# Designing a minibinder against beta-hydroxyacyl-ACP dehydratase

The target is beta-hydroxyacyl-ACP dehydratase from Planctomycetes bacterium DG_23.

Target sequence: MRFNLIDRITDIEKGSRITAIKGLSLAEEYLADHFPDNPVMPGVLMLEALVQAGAYLVRASKDFSPSVVIMTEARNVKYGHFIAPGDQLQIEVTLLNLEGDKARCRGRGILSGQTVVSAGFVLSLISLEDKNPFYRKNDQAIREAAKENFILLGGQKLLEGSEP

Starting binder: MSLEERIEAFLNKDPNSPISIKELIKAMRQIDEGAQKREGNTFTVEELMLLALIARRSDVDPNILRELIEEIKEKAEQ

Folding the sequences together gives this model.
């Protein structure tokens, strides 16, 4: 099972910030067991949604050159409220620093004007080819898939627009 | 089950035979419970690697994932 949590990118400013949305649906298979009669999104998946939005921001800021983008630090992770089927998580991620192979981010998720998740995190940028030349094709596949998803989510049109 | 044992279970799982939803829930709960017990609500490297496996597991060859996880753990020790 793969968690593609971002449903749409709503705004992006390269090198700076991204906003996105995650709609929670009862069709999401894990909700049957988390929890029976009280479906709520797991906190770690709310955090993951911030990370996936941050990854799109970092990738767009580097012209989709990164291959693996993975969270290697998370701090000050706070869960304020549960979200349930029918809710829409409004995601905001700010890029604080992008140097070398690391991006430091701050993110929050908002429902009805209230922060339901917030975190500081670091995304590490890793080239598999740099570790093992036989992995060049794997790097290319990762980059291609990430760009295809960014386009599907509306991110490319936002970048091509000259207006905020 | 320890985080190392869960990581190995996710890495050894046949990519064409997905991990059960109940096992995914158990893993996610263990990650969150661990982080809630620590000052500053921080996550360990092992917790973050397990979350990465949960979120992206079927996209990358398990042998590549093993090498990546070991390198990330090594860098965290520096």
């Amino acid at each position: 099972m793969r968690f593609n949590l971002i449903d749409r990118i709503t705004d992006i400013e390269k090198g700076s910030r991204i906003t996105a949305i995650k709609g929670l649906s009862l069709a999401e298979e894990y909700l049957a067991d988390h929890f029976p009669d009280n479906p709520v999104m797991p906190g770690v998946l709310m955090l993951e949604a911030l990370v996936q939005a941050g990854a799109y921001l970092v990738r767009a800021s580097k012209d989709f050159s990164p291959s693996v983008v993975i969270m290697t630090e998370a701090r000050n992770v706070k869960y304020g409220h549960f979200i349930a089927p029918g809710d829409q998580l409004q995601i905001e991620v700010t890029l604080l620093n992008l140097e070398g192979d690391k991006a430091r981010c701050r993110g929050r998720g908002i429902l009805s004007g209230q922060t339901v998740v917030s975190a500081g995190f670091v995304l590490s940028l890793i080239s598999l080819e740099d570790k093992n030349p036989f992995y060049r094709k794997n790097d290319q596949a990762i980059r291609e898939a990430a760009k295809e998803n960014f386009i599907l989510l509306g991110g490319q049109k936002l970048l091509e627009g000259s207006e905020p | 089950m320890s985080l190392e044992e869960r990581i190995e279970a996710f890495l050894n799982k046949d990519p064409n035979s997905p991990i059960s939803i109940k096992e995914l829930i158990k893993a996610m709960r263990q990650i969150d419970e661990g982080a809630q017990k620590r000052e500053g609500n921080t996550f360990t490297v092992e917790e973050l690697m397990l979350l990465a496996l949960i979120a992206r597991r079927s996209d990358v060859d398990p042998n590549i994932l093993r090498e990546l996880i070991e390198e990330i753990k090594e860098k965290a020790e520096q």

Every structure and outcome here is a computational prediction, and none has been measured.

## The second helix and the loop that follows

We begin by changing the binder's Phe43 to Gly, which is predicted to be severely damaging. From its loop, the phenylalanine rests against the target's Leu47, Ala74 and Val77, while its backbone hydrogen-bonds to Ala74. The mutant cannot be placed on the target with confidence. Glycine probably both empties a hydrophobic site and loosens the loop, so we keep the parent sequence.

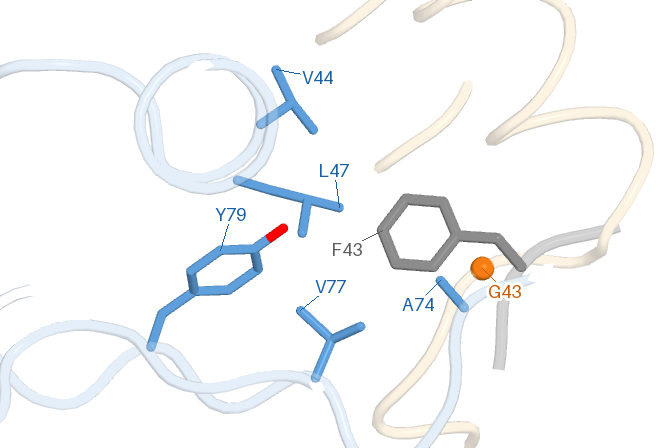
Phe43 to Gly, with the old side chain in gray, the new in orange, and the target's Val44, Leu47, Ala74, Val77 and Tyr79 in blue. Here and below, any dashes link polar atoms that lie close in one sampled model; only those that persist from model to model count as bonds in the text.

Next comes Asp32 to Phe, in the binder's second helix, and predicted affinity falls sharply. The aspartate lies against the target's Gly43, Val44 and Tyr79, hydrogen-bonding to the Val44 backbone and to Tyr79. With phenylalanine, no reliable binding pose emerges. This site seems to need a compact hydrogen-bond acceptor, a role that a bulky nonpolar ring cannot fill.

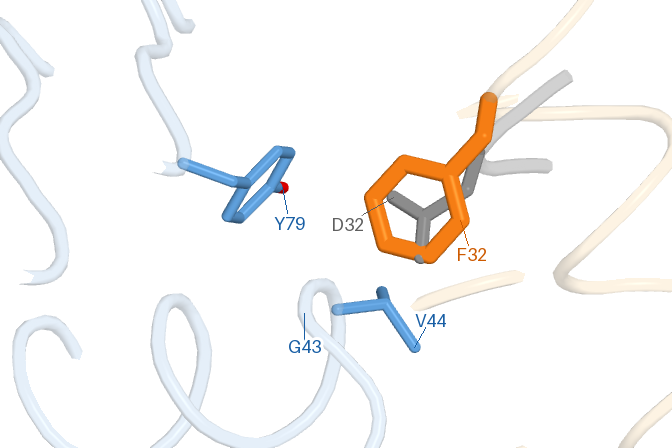
Asp32 to Phe, with the target's Gly43, Val44 and Tyr79.

Earlier in that helix, Ile21 to Ser is predicted to be tolerated. The isoleucine touches the target's Met1, Glu29 and Tyr30, whereas serine hydrogen-bonds to the target's Asp33. Some contacts of the binder's Asp32 and Asn41 also slip. A polar bond may roughly make up for the lost packing, but with no net gain, Ile21 stays.

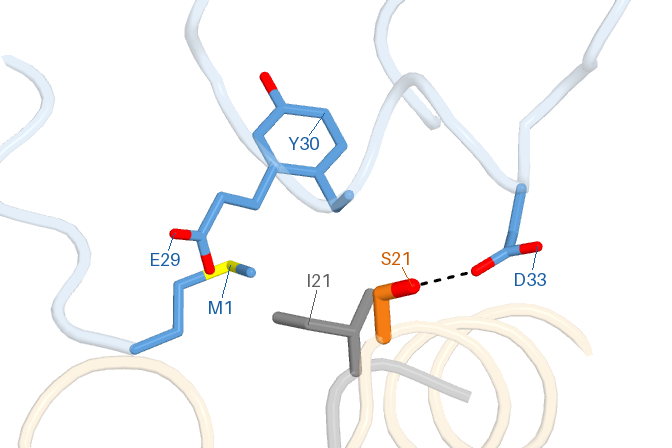
Ile21 to Ser, near the target's Met1, Glu29, Tyr30 and Asp33.

## The fourth helix and the target's strands

With Lys75 to Leu, in the binder's fourth helix, predicted affinity rises. Lysine forms a salt bridge with the target's Asp101, while leucine settles against the target's Thr72 and Ile126. The binder's Arg56 also gains contact with the target's Ile70, although a few contacts elsewhere are lost. Salt bridges compete with water, so covering this strand surface with a nonpolar side chain is plausibly worth more. This mutant becomes the parent sequence.

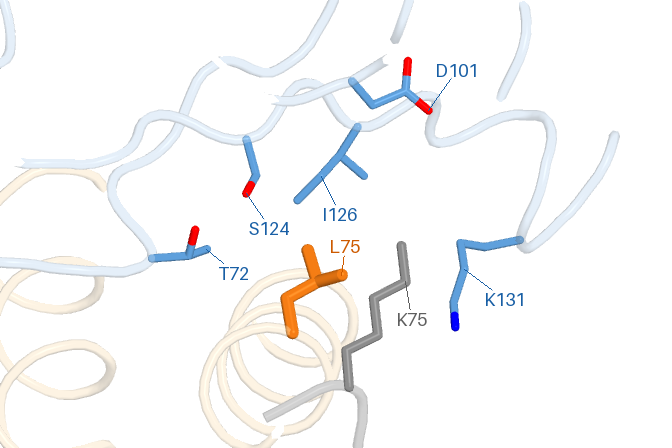
Lys75 to Leu, with the target's Thr72, Asp101, Ser124, Ile126 and Lys131.

## Around the target's Val44 and Val77

Changing Asn41 to Gly in the binder's loop leaves predicted affinity about level. Asparagine nestles against the target's Asn76 and Val77 and forms backbone-to-backbone hydrogen bonds with both. Glycine retains the bond to Val77, which suggests that the main chain does much of the work here. The parent sequence stands.

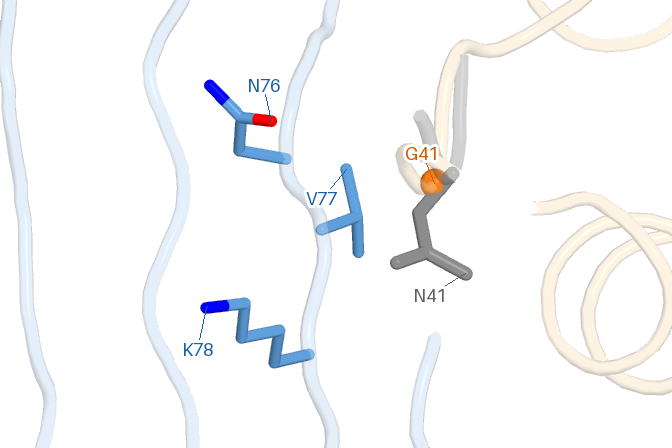
Asn41 to Gly, beside the target's Asn76, Val77 and Lys78.

Ile31 to Leu, in the second helix, is predicted to be damaging. Isoleucine only grazes the target's Val44, and leucine meets it more fully. But the binder's Asp32 loses its hydrogen bond to the target's Tyr79, and the binder's Ile21 loses touch with the target's Tyr30. The differently branched side chain may nudge the helix, costing more than it gains, and we keep isoleucine.

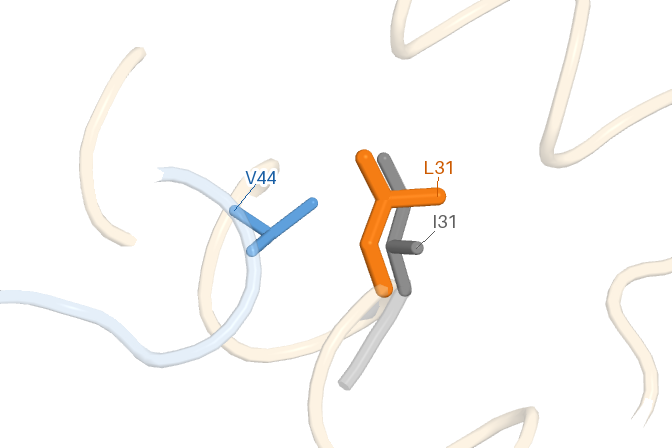
Ile31 to Leu, opposite the target's Val44.

When the binder's Gln36 goes to Glu, further along the helix, predicted affinity falls. Both side chains lie against the target's Tyr79, but only glutamine hydrogen-bonds to the backbone of the target's Val77. The likely reason is that an amide can donate a hydrogen bond, which a charged carboxylate cannot. Glutamine remains.

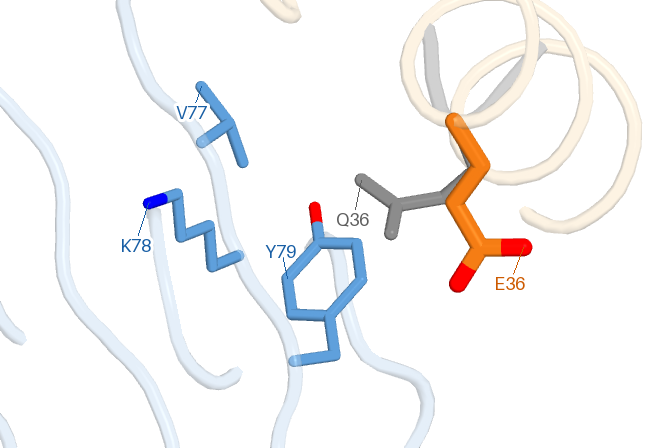
Gln36 to Glu, with the target's Val77, Lys78 and Tyr79.

## The third helix and its flanking loops

Arg56 to Met, in the binder's third helix, is predicted to be tolerated. Arginine hydrogen-bonds to the backbone of the target's Val69 and leans on Ile70. Methionine gives these up, and its own backbone bonds to the target's Arg2, while several other binder contacts fade. The positive charge appears dispensable, but removing it brings no benefit, so the parent sequence is unchanged.

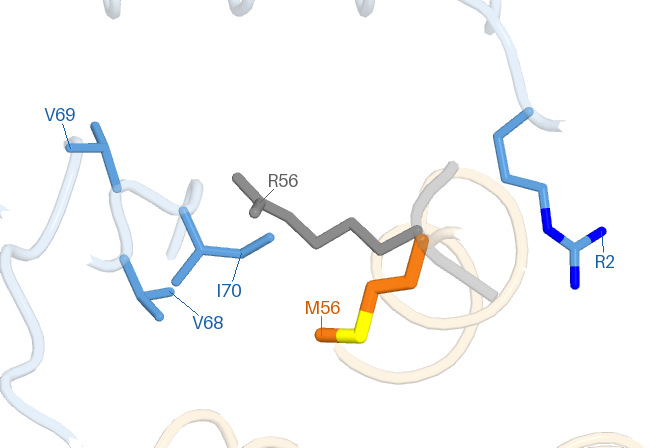
Arg56 to Met, with the target's Arg2, Val68, Val69 and Ile70.

For Ile54 to Phe, in the same helix, predicted affinity drops steeply. Isoleucine sits against the target's Phe3, yet the larger ring hardly reaches either Phe3 or Met1. The binder's Ser58 also loses its hydrogen bond to the target's Met1 backbone. Presumably the rigid ring cannot fit where the branched chain does, and we set the mutant aside.

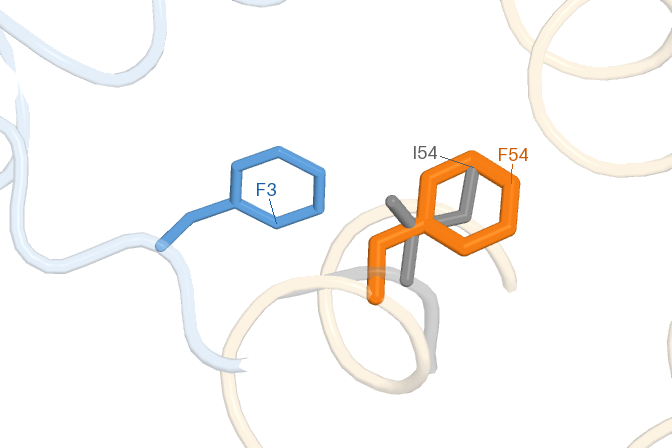
Ile54 to Phe, facing the target's Phe3.

Just past this helix, Ser58 to Tyr makes little difference to predicted affinity. Tyrosine trades serine's bond to the target's Met1 for contact with Val68 and Ile142 and a hydrogen bond to the Val69 backbone. The binder's Glu67 engages the target's Tyr135, but the binder's Asp59 loses its salt bridge to the target's Arg2. Gains and losses seem to cancel, and serine stays.

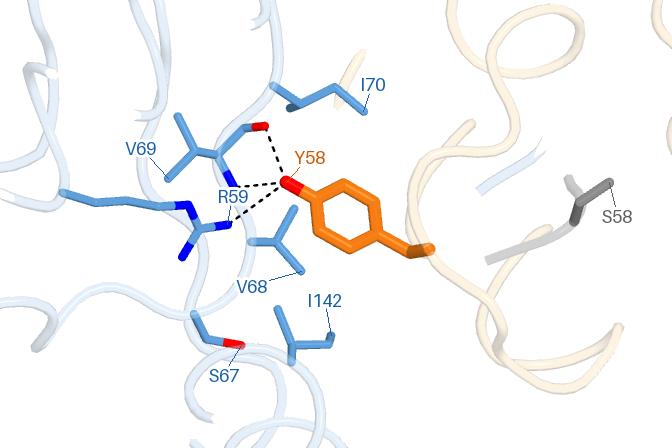
Ser58 to Tyr, with the old binder laid onto the new pose and the target's Arg59, Ser67, Val68, Val69, Ile70 and Ile142 shown.

In the loop before the third helix, Thr42 to Ser is predicted to be tolerated. Threonine merely brushes the target's Ala74 and Arg75, and serine lies against Arg75. The methyl group that distinguishes them apparently contributes little. We continue with the same parent sequence.

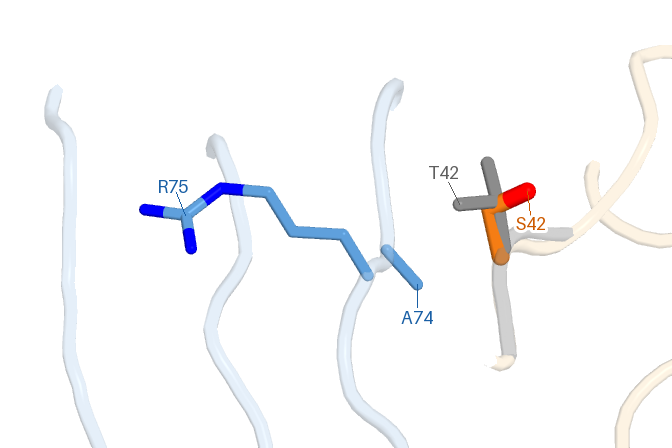
Thr42 to Ser, beside the target's Ala74 and Arg75.

Leu51 to Arg, within the third helix, is predicted to be highly damaging. Leucine covers the target's Val44, whereas arginine hydrogen-bonds to the Val44 backbone and touches Leu47. Meanwhile the binder's Phe43 loses the target's Val44, and the binder's Ala55 loses the target's Glu48. Pushing a long, charged side chain into this hydrophobic patch probably costs far more than the new bond repays, so leucine is retained.

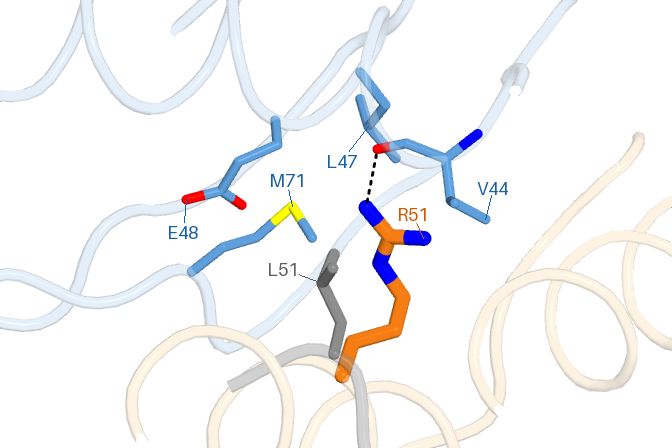
Leu51 to Arg, with the target's Val44, Leu47, Glu48 and Met71.

With Ser58 to Asn, predicted affinity holds steady. Asparagine preserves the hydrogen bond to the target's Met1 backbone and adds some packing there, and the binder's Glu67 gains contact with the target's Lys131. Taken with the tyrosine mutant, this suggests a loop position that accepts hydrogen-bonding side chains of quite different sizes. The change is not carried forward.

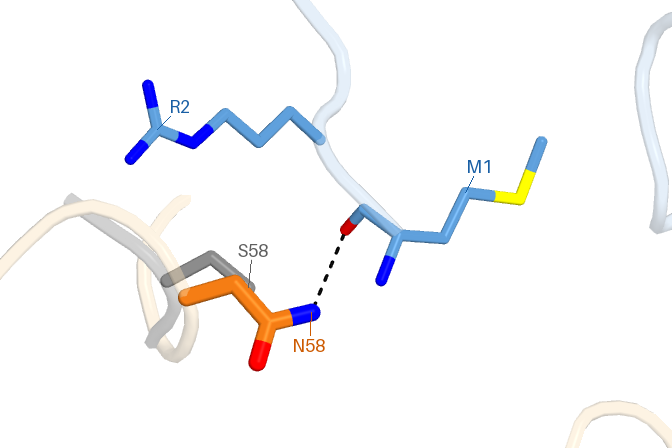
Ser58 to Asn, near the target's Met1 and Arg2.

## Near the target's C-terminal region

The change Ile64 to Tyr, in the binder's fourth helix, is predicted to be tolerated. Isoleucine contacts the target's Leu128, Tyr135 and Asn138. Tyrosine keeps these, extends to Val68, Asp139 and Ile142, and hydrogen-bonds to Asp139. However, the binder's Ile21, Ser58 and Asp59 lose interactions with the target's Met1 and Arg2, which may offset the larger footprint. Isoleucine stays.

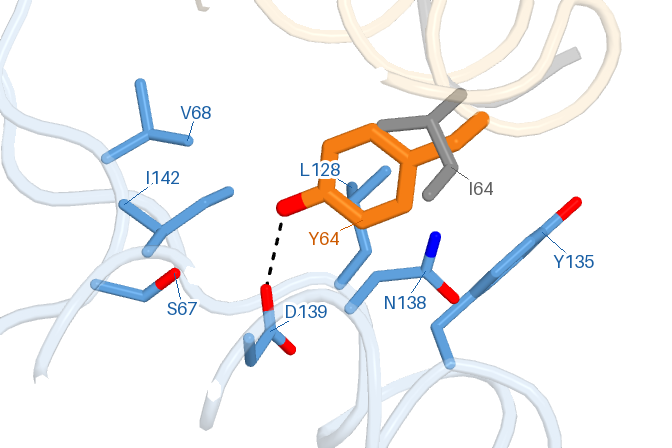
Ile64 to Tyr, with the target's Val68, Leu128, Tyr135, Asn138, Asp139 and Ile142.

Ile64 to Val leaves predicted affinity essentially where it is. The shorter side chain still reaches the target's Leu128, Tyr135 and Asn138. Since valine, isoleucine and tyrosine fare alike, covering this patch seems to matter more than exact size. The parent sequence carries on.

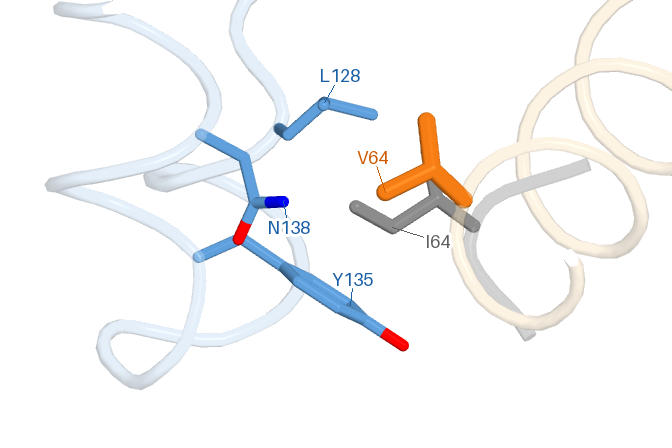
Ile64 to Val, against the target's Leu128, Tyr135 and Asn138.

## Along the target's strands and central helix

Back in the binder's loop, we take Asn41 to Trp, and predicted affinity falls a long way. Tryptophan lies against the target's Val77 and Tyr79, but the backbone hydrogen bonds to Asn76 and Val77 disappear. The binder's Gln36 loses its hold on Val77 and Tyr79 too. Because glycine is tolerated here, the likely problem is bulk that disrupts the backbone pairing and crowds out Gln36. We keep asparagine.

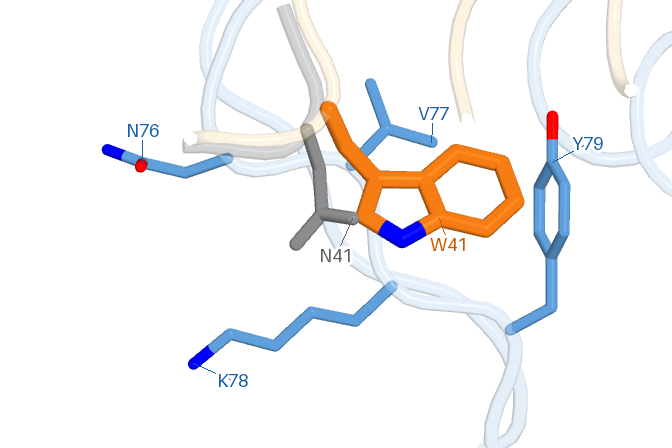
Asn41 to Trp, with the target's Asn76, Val77, Lys78 and Tyr79.

Ala76 to Tyr, at the end of the binder's fourth helix, is predicted to be strongly damaging. Either residue makes only glancing contact with the target's Thr72. Elsewhere, the binder's Asp59 loses its salt bridge to the target's Arg2, but that also happens in tolerated mutants. The contacts do not explain a loss this large. Alanine remains.

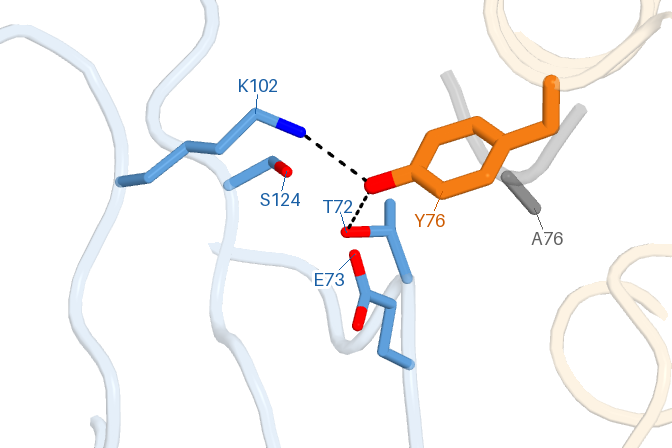
Ala76 to Tyr, near the target's Thr72, Glu73, Lys102 and Ser124.

In the third helix, Ala55 to Ile is predicted to be advantageous. Alanine touches the target's Glu48, and isoleucine keeps that contact while also reaching the target's Phe3. The larger aliphatic side chain probably fills spare room beside the aromatic ring, and it does so with no loss of contacts elsewhere. This mutant becomes the parent sequence.

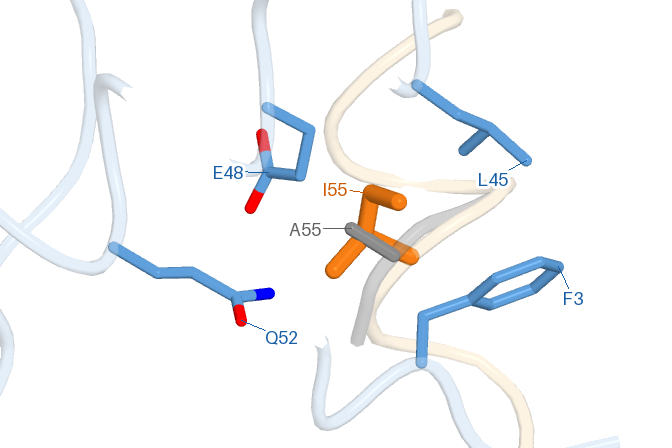
Ala55 to Ile, with the target's Phe3, Leu45, Glu48 and Gln52.

## The whole interface

The best design overall combines Lys75 to Leu with Ala55 to Ile. Its interface is modelled with confidence, and its predicted affinity is far above that of the starting binder.

Final binder: MSLEERIEAFLNKDPNSPISIKELIKAMRQIDEGAQKREGNTFTVEELMLLALIIRRSDVDPNILRELIEEIKELAEQ

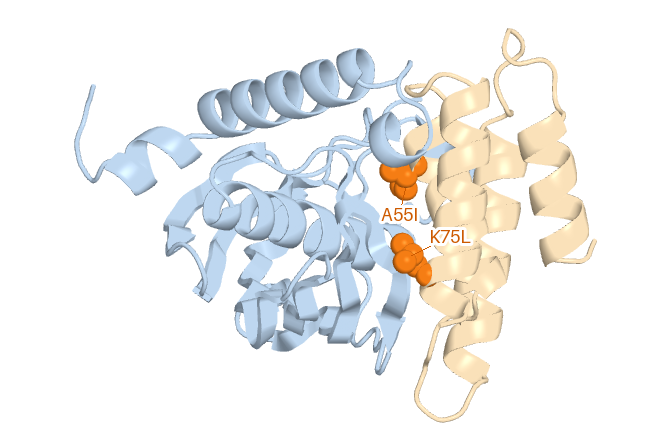
The final complex, with the target in pale blue, the binder in pale orange, and the changed side chains Ile55 and Leu75 as orange spheres.

So what does this target want? The predictions favor well-fitted hydrophobic side chains: the binder's Phe43 and Leu51 around the target's Val44 and Leu47, the binder's Ile54 and Ile55 against the target's Phe3, and the binder's Leu75 over the target's Thr72 and Ile126. The binder's Ile25, Met28, Leu48, Leu68 and Ile72 extend that surface in the model, although their importance is untested.

The predictions also favor specific polar partners. The binder needs a compact acceptor, Asp32, for the target's Gly43 and Val44 backbone and Tyr79, and a donor, Gln36, for the target's Val77 backbone. A small or modest residue at binder position 41 lets the loop pair with the target's main chain. Binder positions 21, 42, 56, 58 and 64 accept the alternatives tried, without clear gain.

Finally, the predictions argue against aromatic bulk at binder positions 32, 41, 54 and 76, and against glycine at 43, arginine at 51, glutamate at 36 and leucine at 31. Added contact is favored where it leaves the neighboring packing and hydrogen bonds largely intact.